# Designing an antibody against sporulation protein YabP

How can an antibody grip a surface where greasy side chains lie among charged ones? The site on sporulation protein YabP, from Eubacteriales, is made largely of strands that mix isoleucine, valine, leucine and methionine with lysines and many acidic residues. A binder has to cover the nonpolar groups while leaving the charges either paired or in water.

Target sequence: MIHITQRAHMSLTGLEKVISMEPELVEVETTADHLAIKGQNLHAEKLDMEKGELQLTGTIQGMLYSDKKGKKKAAAIAKRLFR

Starting antibody Fv: VH: EVQLQQSGPELVKPGASVKMSCKASGYSFTGDFMHWVKQKPGQGLEWIGYIILNSGYTKYNEKFKGKATLTSDKSSSTAYMELSSLTSEDSAVYYCARGVDLEYWGQGTLVTVSA VL: DIVMTQSPATLSVTPGDRVSLSCRASQSVFDMLHWYRQKSHESPRLLIKYATKLESGIPSRFSGSGSGSDFTLSINSVEPEDVGVYYCQNALSSPKTFGSGTKLEIK

Modelled complex:
């Protein structure tokens, strides 16, 4: 589940893996999805791998979802976000 | 089964450049990240940066910007690191490590900078 | 940059001892912390990821605990094969810095 507010606060559950946590790119895997988030000054306010929880703040500029079974690799997603 | 084979040891003169390789075989579910790590003799580990093999996207430790250049050849599943303007401070073993969480490590490439 | 501070620098023990190795991050990494062991003349090996998750093939005498900025690697009964240098690593964000290491020796 993903919640986003106008202040660019994102809450995410079902987190299984953190692929990248950079100020300009956050990439994660959930139970169902591969999610890439492009932004500025992105940082975690809360991250708990046991509970599968992430609270992310910053300026969100773009997001790309893919199904994990047909998912694009992190390389392909990063390329599309950093043109 | 993931395996990483690094190029052999290098003996080079100060001021020269060196380019080493890291060839990946086997499939990795953790993605195409290849990290590079420096270890001077008798010292700890320093993270240099990573390259995403398929796209060529790189992220560097600021300390190594201008010293290290990471490239890749996705057709051969090989990552490269070039070190420029070598000094004695660059004498070290350089490891490649594959995976988002550095799950798989190569055997290391010894670089010795000697006049 | 997140500075990873490990203590002690060297730990000399007798086989069978319970030992604890400390790692402190200069700012929170939540549970995004990895532990590695490097035996003499070998590449580092990932032991524990996400502070507590034991990697496949690592003996159950190894365990990890902590979150935020304070972390511990424990070996509940040290064996001679455990000799080596143990590193913690910031796994949260770049630069993914390592600690200075704790050398584990047998007396």
């Amino acid at each position: 589940m993903i919640h986003i507010t106008q202040r660019a606060h994102m809450s995410l559950t079902g987190l299984e893996k953190v692929i990248s946590m950079e100020p300009e790119l956050v990439e994660v895997e959930t139970t169902a999805d591969h999610l890439a988030i492009k932004g500025q000054n992105l940082h975690a306010e809360k991250l708990d791998m046991e509970k599968g929880e992430l609270q992310l703040t910053g300026t969100i500029q773009g997001m790309l979802y893919s199904d994990k079974k047909g998912k694009k690799k992190a390389a392909a997603i990063a390329k599309r976000l950093f043109r | 089964e993931v395996q990483l084979q690094q190029s052999g040891p290098e003996l080079v003169k100060p001021g020269a450049s060196v380019k080493m390789s890291c060839k990946a075989s086997g499939y990795s579910f953790t993605g195409d990240f290849m990290h590079w790590v420096k270890q001077k003799p008798g010292q700890g580990l320093e993270w240099i940066g990573y390259i995403i093999l398929n796209s060529g996207y790189t992220k560097y430790n600021e300390k190594f910007k201008g010293k290290a250049t990471l490239t890749s050849d996705k057709s051969s599943s090989t990552a490269y690191m070039e070190l420029s303007s070598l000094t004695s401070e660059d004498s070290a073993v350089y490891y490649c490590a594959r995976g988002v969480d550095l799950e798989y490590w190569g055997q290391g490439t010894l670089v010795t900078v000697s006049a | 940059d997140i500075v990873m501070t490990q203590s002690p620098a060297t730990l000399s023990v007798t086989p069978g001892d319970r030992v604890s190795l400390s790692c402190r991050a200069s700012q929170s990494v939540f549970d995004m912390l990895h532990w590695y062991r490097q035996k003499s003349h070998e590449s580092p090996r990932l032991l524990i990821k996400y502070a507590t998750k034991l990697e496949s093939g690592i003996p159950s005498r190894f365990s990890g605990s902590g979150s935020g900025s304070d972390f511990t690697l424990s070996i509940n009964s040290v064996e001679p094969e455990d000799v080596g240098v143990y590193y913690c690593q910031n796994a949260l964000s770049s630069p993914k810095t390592f600690g200075s290491g704790t050398k584990l020796e047998i007396k």

All structures and changes in binding here are computed predictions, unconfirmed by measurement. Residues are numbered sequentially along each chain, without an antibody numbering scheme. Each variant is made from, and compared with, the current lead, which at first is the starting Fv.

## Heavy G31D

Problem. Heavy G31, in CDR-H1, has no steady contact with the target. What does adding an acidic side chain do?

Solution. Predicted binding is about the same, and the mutation is not kept. The pose shifts, but the aspartate only grazes target K17 and A74, probably too lightly to matter.

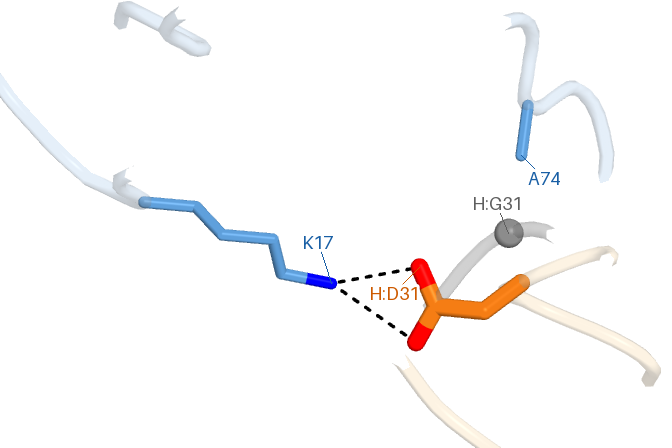
Heavy G31D near target K17 and A74, with the old side chain gray, the new one orange and target residues blue, as in all the close-ups. Each close-up shows one of several predicted models, with close polar atoms joined by dashes; some don't hold up in repeat predictions, and the text doesn't count them.

## Light F30G

Problem. Light F30, in CDR-L1, lies against the target strand at A44, E45, K46 and L47. What happens without its side chain?

Solution. The mutation is predicted to impair binding and is dropped. The variant cannot be placed confidently on the target. Glycine presumably leaves the strand uncovered and loosens the loop.

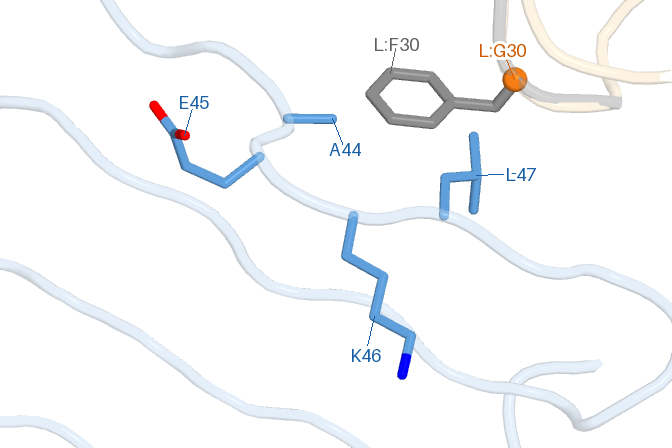
Light F30G, overlaid on the earlier pose, with target A44, E45, K46 and L47.

## Heavy S28T

Problem. Heavy S28, in CDR-H1, makes no lasting target contact. Does an extra methyl group matter?

Solution. Binding is predicted to be essentially unchanged, so serine stays. Threonine also remains clear of the target, which likely explains the indifference.

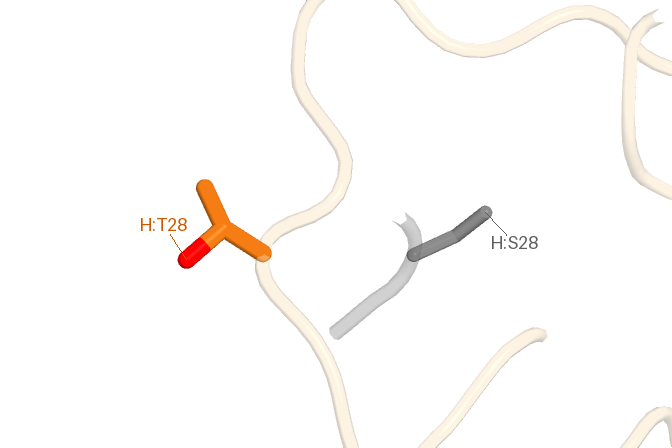
Heavy S28T, with the old binder overlaid on the new pose and no target residue near enough to draw.

## Light D31N

Problem. Light D31, in CDR-L1, rests against target D48 and M49 and hydrogen-bonds to the M49 backbone, with its charge close to that of D48. How does a neutral amide fare?

Solution. Asparagine is predicted to impair binding and is not adopted. No reliable pose emerges. Removing a repulsion looks attractive, but the carboxylate may be the better partner for the target backbone.

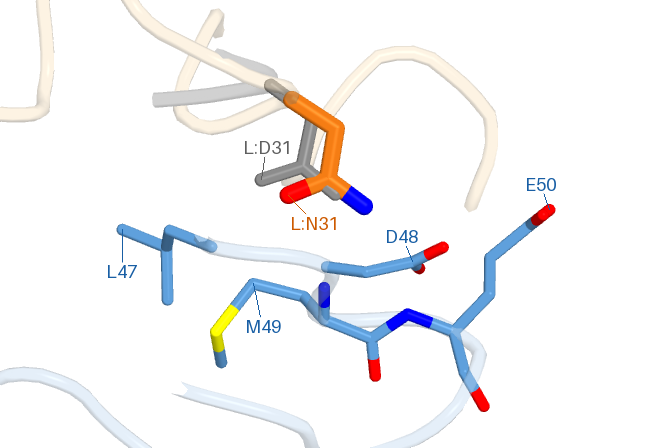
Light D31N beside target L47, D48, M49 and E50.

## Light F30D

Problem. Can a small acid replace the light F30 ring along target A44 to L47?

Solution. Here the prediction is impaired binding, and the lead stands. The pose is uncertain. Like glycine, aspartate lacks a broad nonpolar face, and it may also put negative charge near target E45.

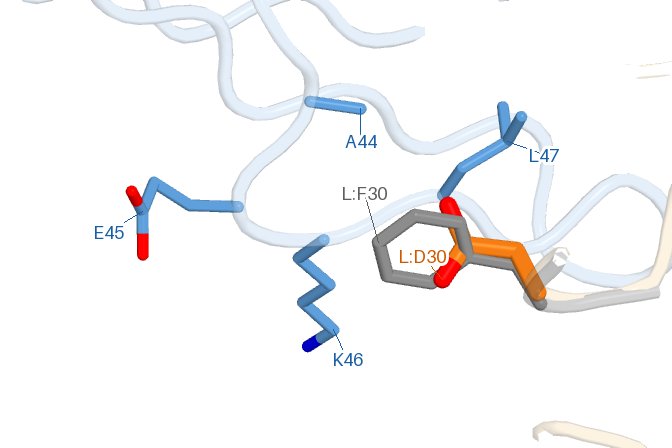
Light F30D, overlaid on the earlier pose, with target A44, E45, K46 and L47.

## Light M32N

Problem. Light M32, in CDR-L1, nestles against target V18, L47 and M49. What follows from making it shorter and polar?

Solution. The mutation is set aside because it is predicted to impair binding. The complex has no dependable arrangement. An amide among these hydrophobic side chains would probably lose water without gaining hydrogen-bond partners.

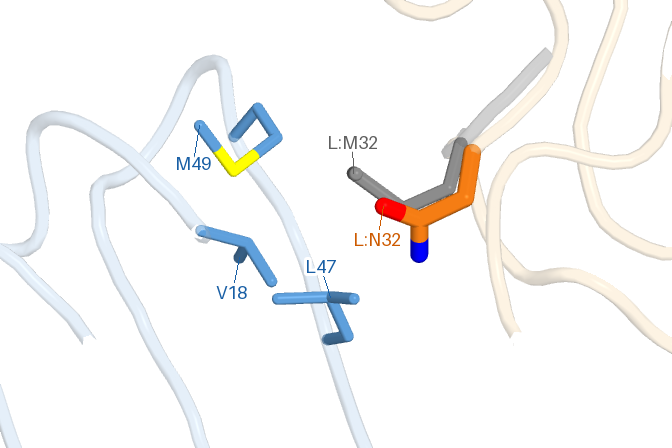
Light M32N, overlaid on the earlier pose, with target V18, L47 and M49.

## Light D31Y

Problem. Light D31 touches target D48 and hydrogen-bonds to the backbone of target M49. How does a large aromatic residue do there?

Solution. Tyrosine is predicted to impair binding, so aspartate remains. Again there is no trustworthy pose. Both replacements remove the like charge and both fare worse, suggesting that the compact carboxylate gives more than it costs.

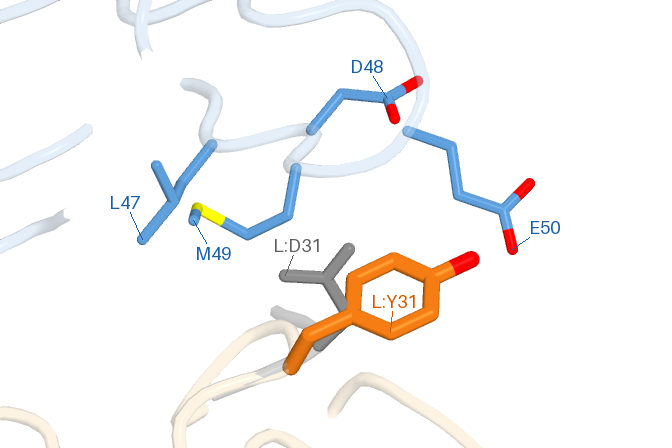
Light D31Y beside target L47, D48, M49 and E50.

## Heavy K59S

Problem. Heavy K59, in CDR-H2, forms a salt bridge with target E24. What is the effect of a small, neutral serine?

Solution. Serine is predicted to impair binding, and lysine is retained. The variant's position on the target is unresolved. Loss of the charge pair is the likely cause.

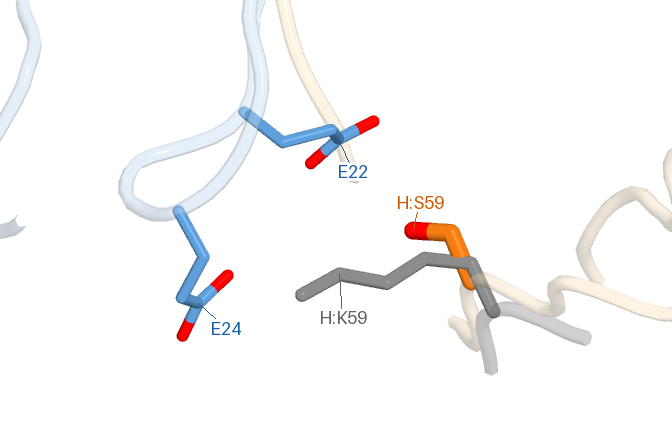
Heavy K59S near target E22 and E24.

## Light F30L

Problem. Leucine is hydrophobic but not aromatic. Can it take the place of light F30 against target A44 to L47?

Solution. This substitution too is predicted to impair binding and is discarded, with no convincing pose. Taken with glycine and aspartate, it suggests that the strand needs the size or flatness of the ring as well as its hydrophobicity.

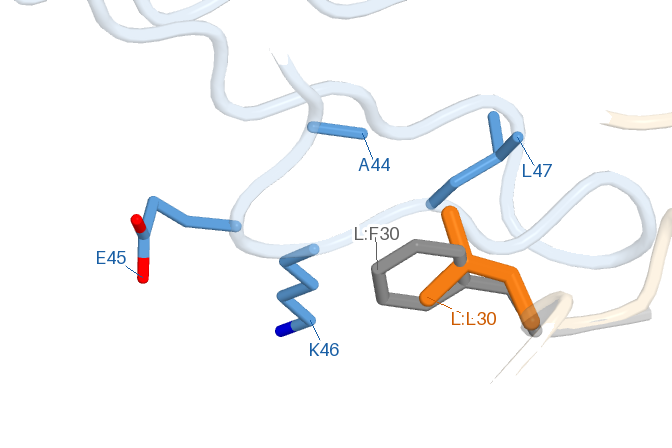
Light F30L, overlaid on the earlier pose, with target A44, E45, K46 and L47.

## Heavy I52E

Problem. Heavy I52, in CDR-H2, has no consistent contact with the target. What comes of exchanging it for glutamate?

Solution. The exchange is predicted to improve binding greatly, and this variant becomes the current lead. The glutamate itself only brushes target A75, but the pose shifts. Heavy E103 gains a salt bridge with target K17, and light K96 gains a hydrogen bond to the backbone of target I19. The benefit probably comes from this reseating, although the contacts do not explain why glutamate brings it about.

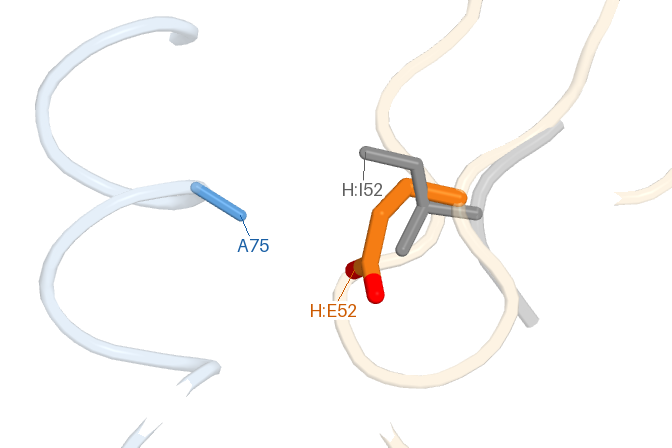
Heavy I52E near target A75, with the old binder overlaid on the new pose.

## Light S94A

Problem. In the current lead, light S94 of CDR-L3 hydrogen-bonds through its backbone to target E22. What happens when its hydroxyl is removed?

Solution. Alanine is predicted to improve binding and is carried forward. The backbone hydrogen bond survives, as it needs no hydroxyl. Shedding a polar group with no target partner may help, but the unchanged contact does not establish a reason.

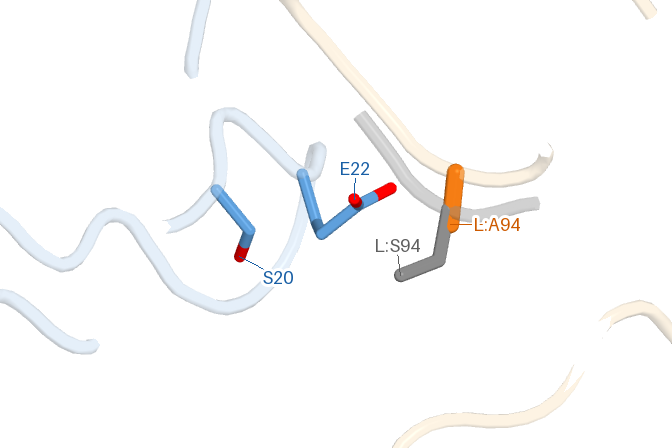
Light S94A beside target S20 and E22.

## Light Y50S

Problem. Light Y50, in CDR-L2, leans on target M49. How does a much smaller side chain perform?

Solution. Predicted binding hardly moves, and the lead keeps tyrosine. Serine still touches target M49. Light K53 gains a hydrogen bond to that residue's backbone and heavy K59 meets target E22, while heavy E52 approaches the like charge of target E27. Target K17 loses both a salt bridge with heavy D101 and an unfavorable proximity to light K49. These changes may roughly cancel.

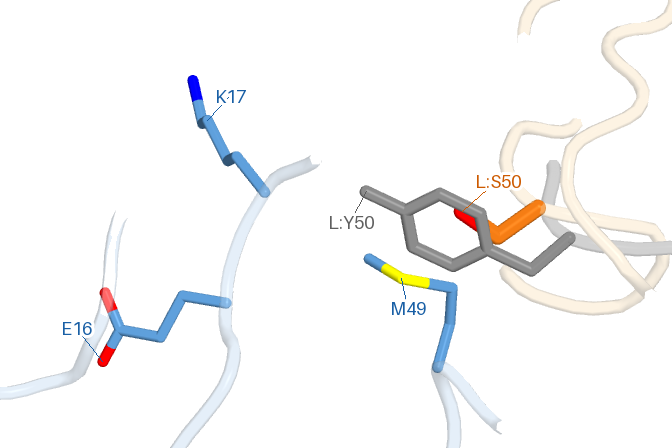
Light Y50S with target E16, K17 and M49.

## Light M32L

Problem. Light M32 sits against target V18, L47 and M49. What does a branched hydrophobic residue do in its place?

Solution. Leucine is predicted to improve binding and joins the current lead. It touches the same target residues. Unlike asparagine, it preserves the nonpolar contact, and being less flexible than methionine, it may give up less freedom on binding.

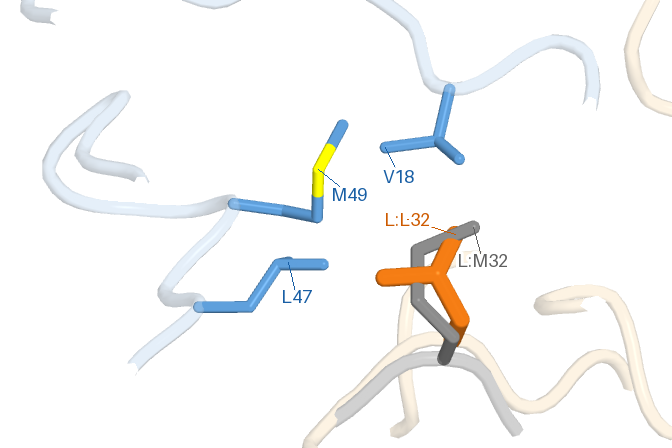
Light M32L against target V18, L47 and M49.

## Heavy G31D in the current lead

Problem. Heavy G31 now skims target E29 and K71. What does aspartate do in these surroundings?

Solution. No appreciable change in binding is predicted, so glycine stays. The aspartate lies near the like charge of target E29, while heavy Y57 gains contact with target K79. One effect may offset the other.

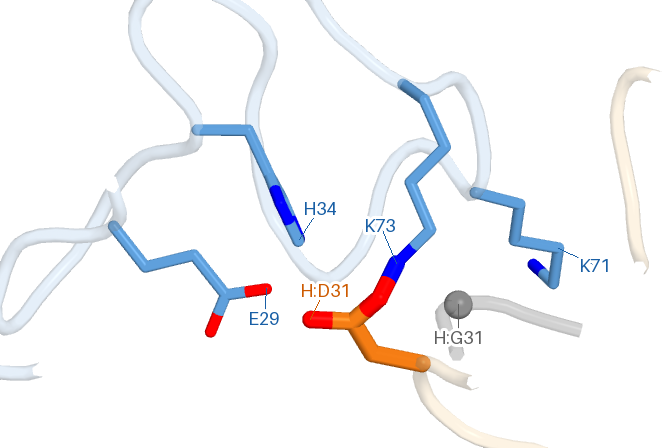
Heavy G31D with target E29, H34, K71 and K73.

## Heavy S55G

Problem. Heavy S55, in CDR-H2, has no stable target contact. What if it becomes the more flexible glycine?

Solution. The variant is predicted to bind about as well as the lead and is not kept. Glycine makes glancing contact with target K72, A75 and K79, apparently too slight to count.

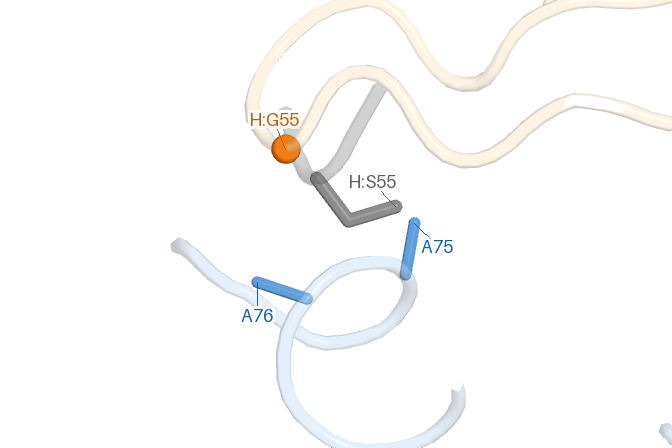
Heavy S55G near target A75 and A76.

## Heavy N54H

Problem. Heavy N54, also in CDR-H2, does not steadily touch the target. Does a histidine ring make a difference?

Solution. The predicted effect on binding is neutral, leaving the lead as it is. Histidine finds no lasting partner either, so it probably has little to contribute.

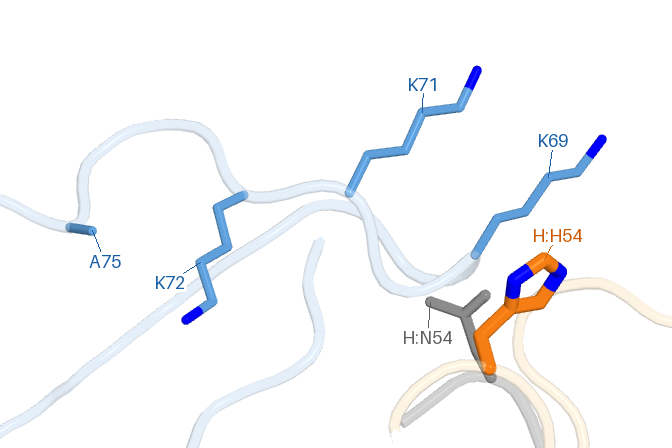
Heavy N54H with target K69, K71, K72 and A75.

## What this target wants from a binder

The best design is heavy I52E + light S94A + light M32L. Together these mutations are predicted to improve binding greatly over the start, with a confidently modelled interface.

Final sequence: VH: EVQLQQSGPELVKPGASVKMSCKASGYSFTGDFMHWVKQKPGQGLEWIGYIELNSGYTKYNEKFKGKATLTSDKSSSTAYMELSSLTSEDSAVYYCARGVDLEYWGQGTLVTVSA VL: DIVMTQSPATLSVTPGDRVSLSCRASQSVFDLLHWYRQKSHESPRLLIKYATKLESGIPSRFSGSGSGSDFTLSINSVEPEDVGVYYCQNALSAPKTFGSGTKLEIK

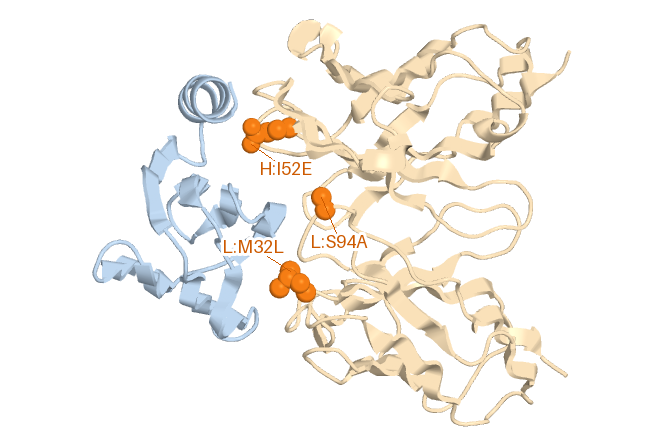
The final complex, with the target pale blue, the binder pale orange and side chains that differ from the start as orange spheres.

The predictions favor nonpolar cover for the target's strands. Light 30 prefers phenylalanine against target A44, K46 and L47, and light 32 prefers leucine against target V18, L47 and M49. Heavy F33, Y50 and V100 gather around target I19, and light L92 covers target M21, though these binder residues were not varied. Light Y50 touches target M49 but tolerates serine.

Polar contacts frame this core. Heavy E103 pairs with target K17, light D31, L92 and K96 hydrogen-bond to the target backbone, and the backbone of light 94, where alanine is favored, bonds to target E22. Glutamate is favored at heavy 52, apparently for its effect on the pose. The mutations tried at heavy 28, 31, 54 and 55 make little difference.

The predictions argue against shrinking light F30, making light 32 polar, or replacing light D31 merely because it lies near another acid. Serine at heavy 59 is disfavored in the starting design, although the lysine's salt bridge is not among the final contacts.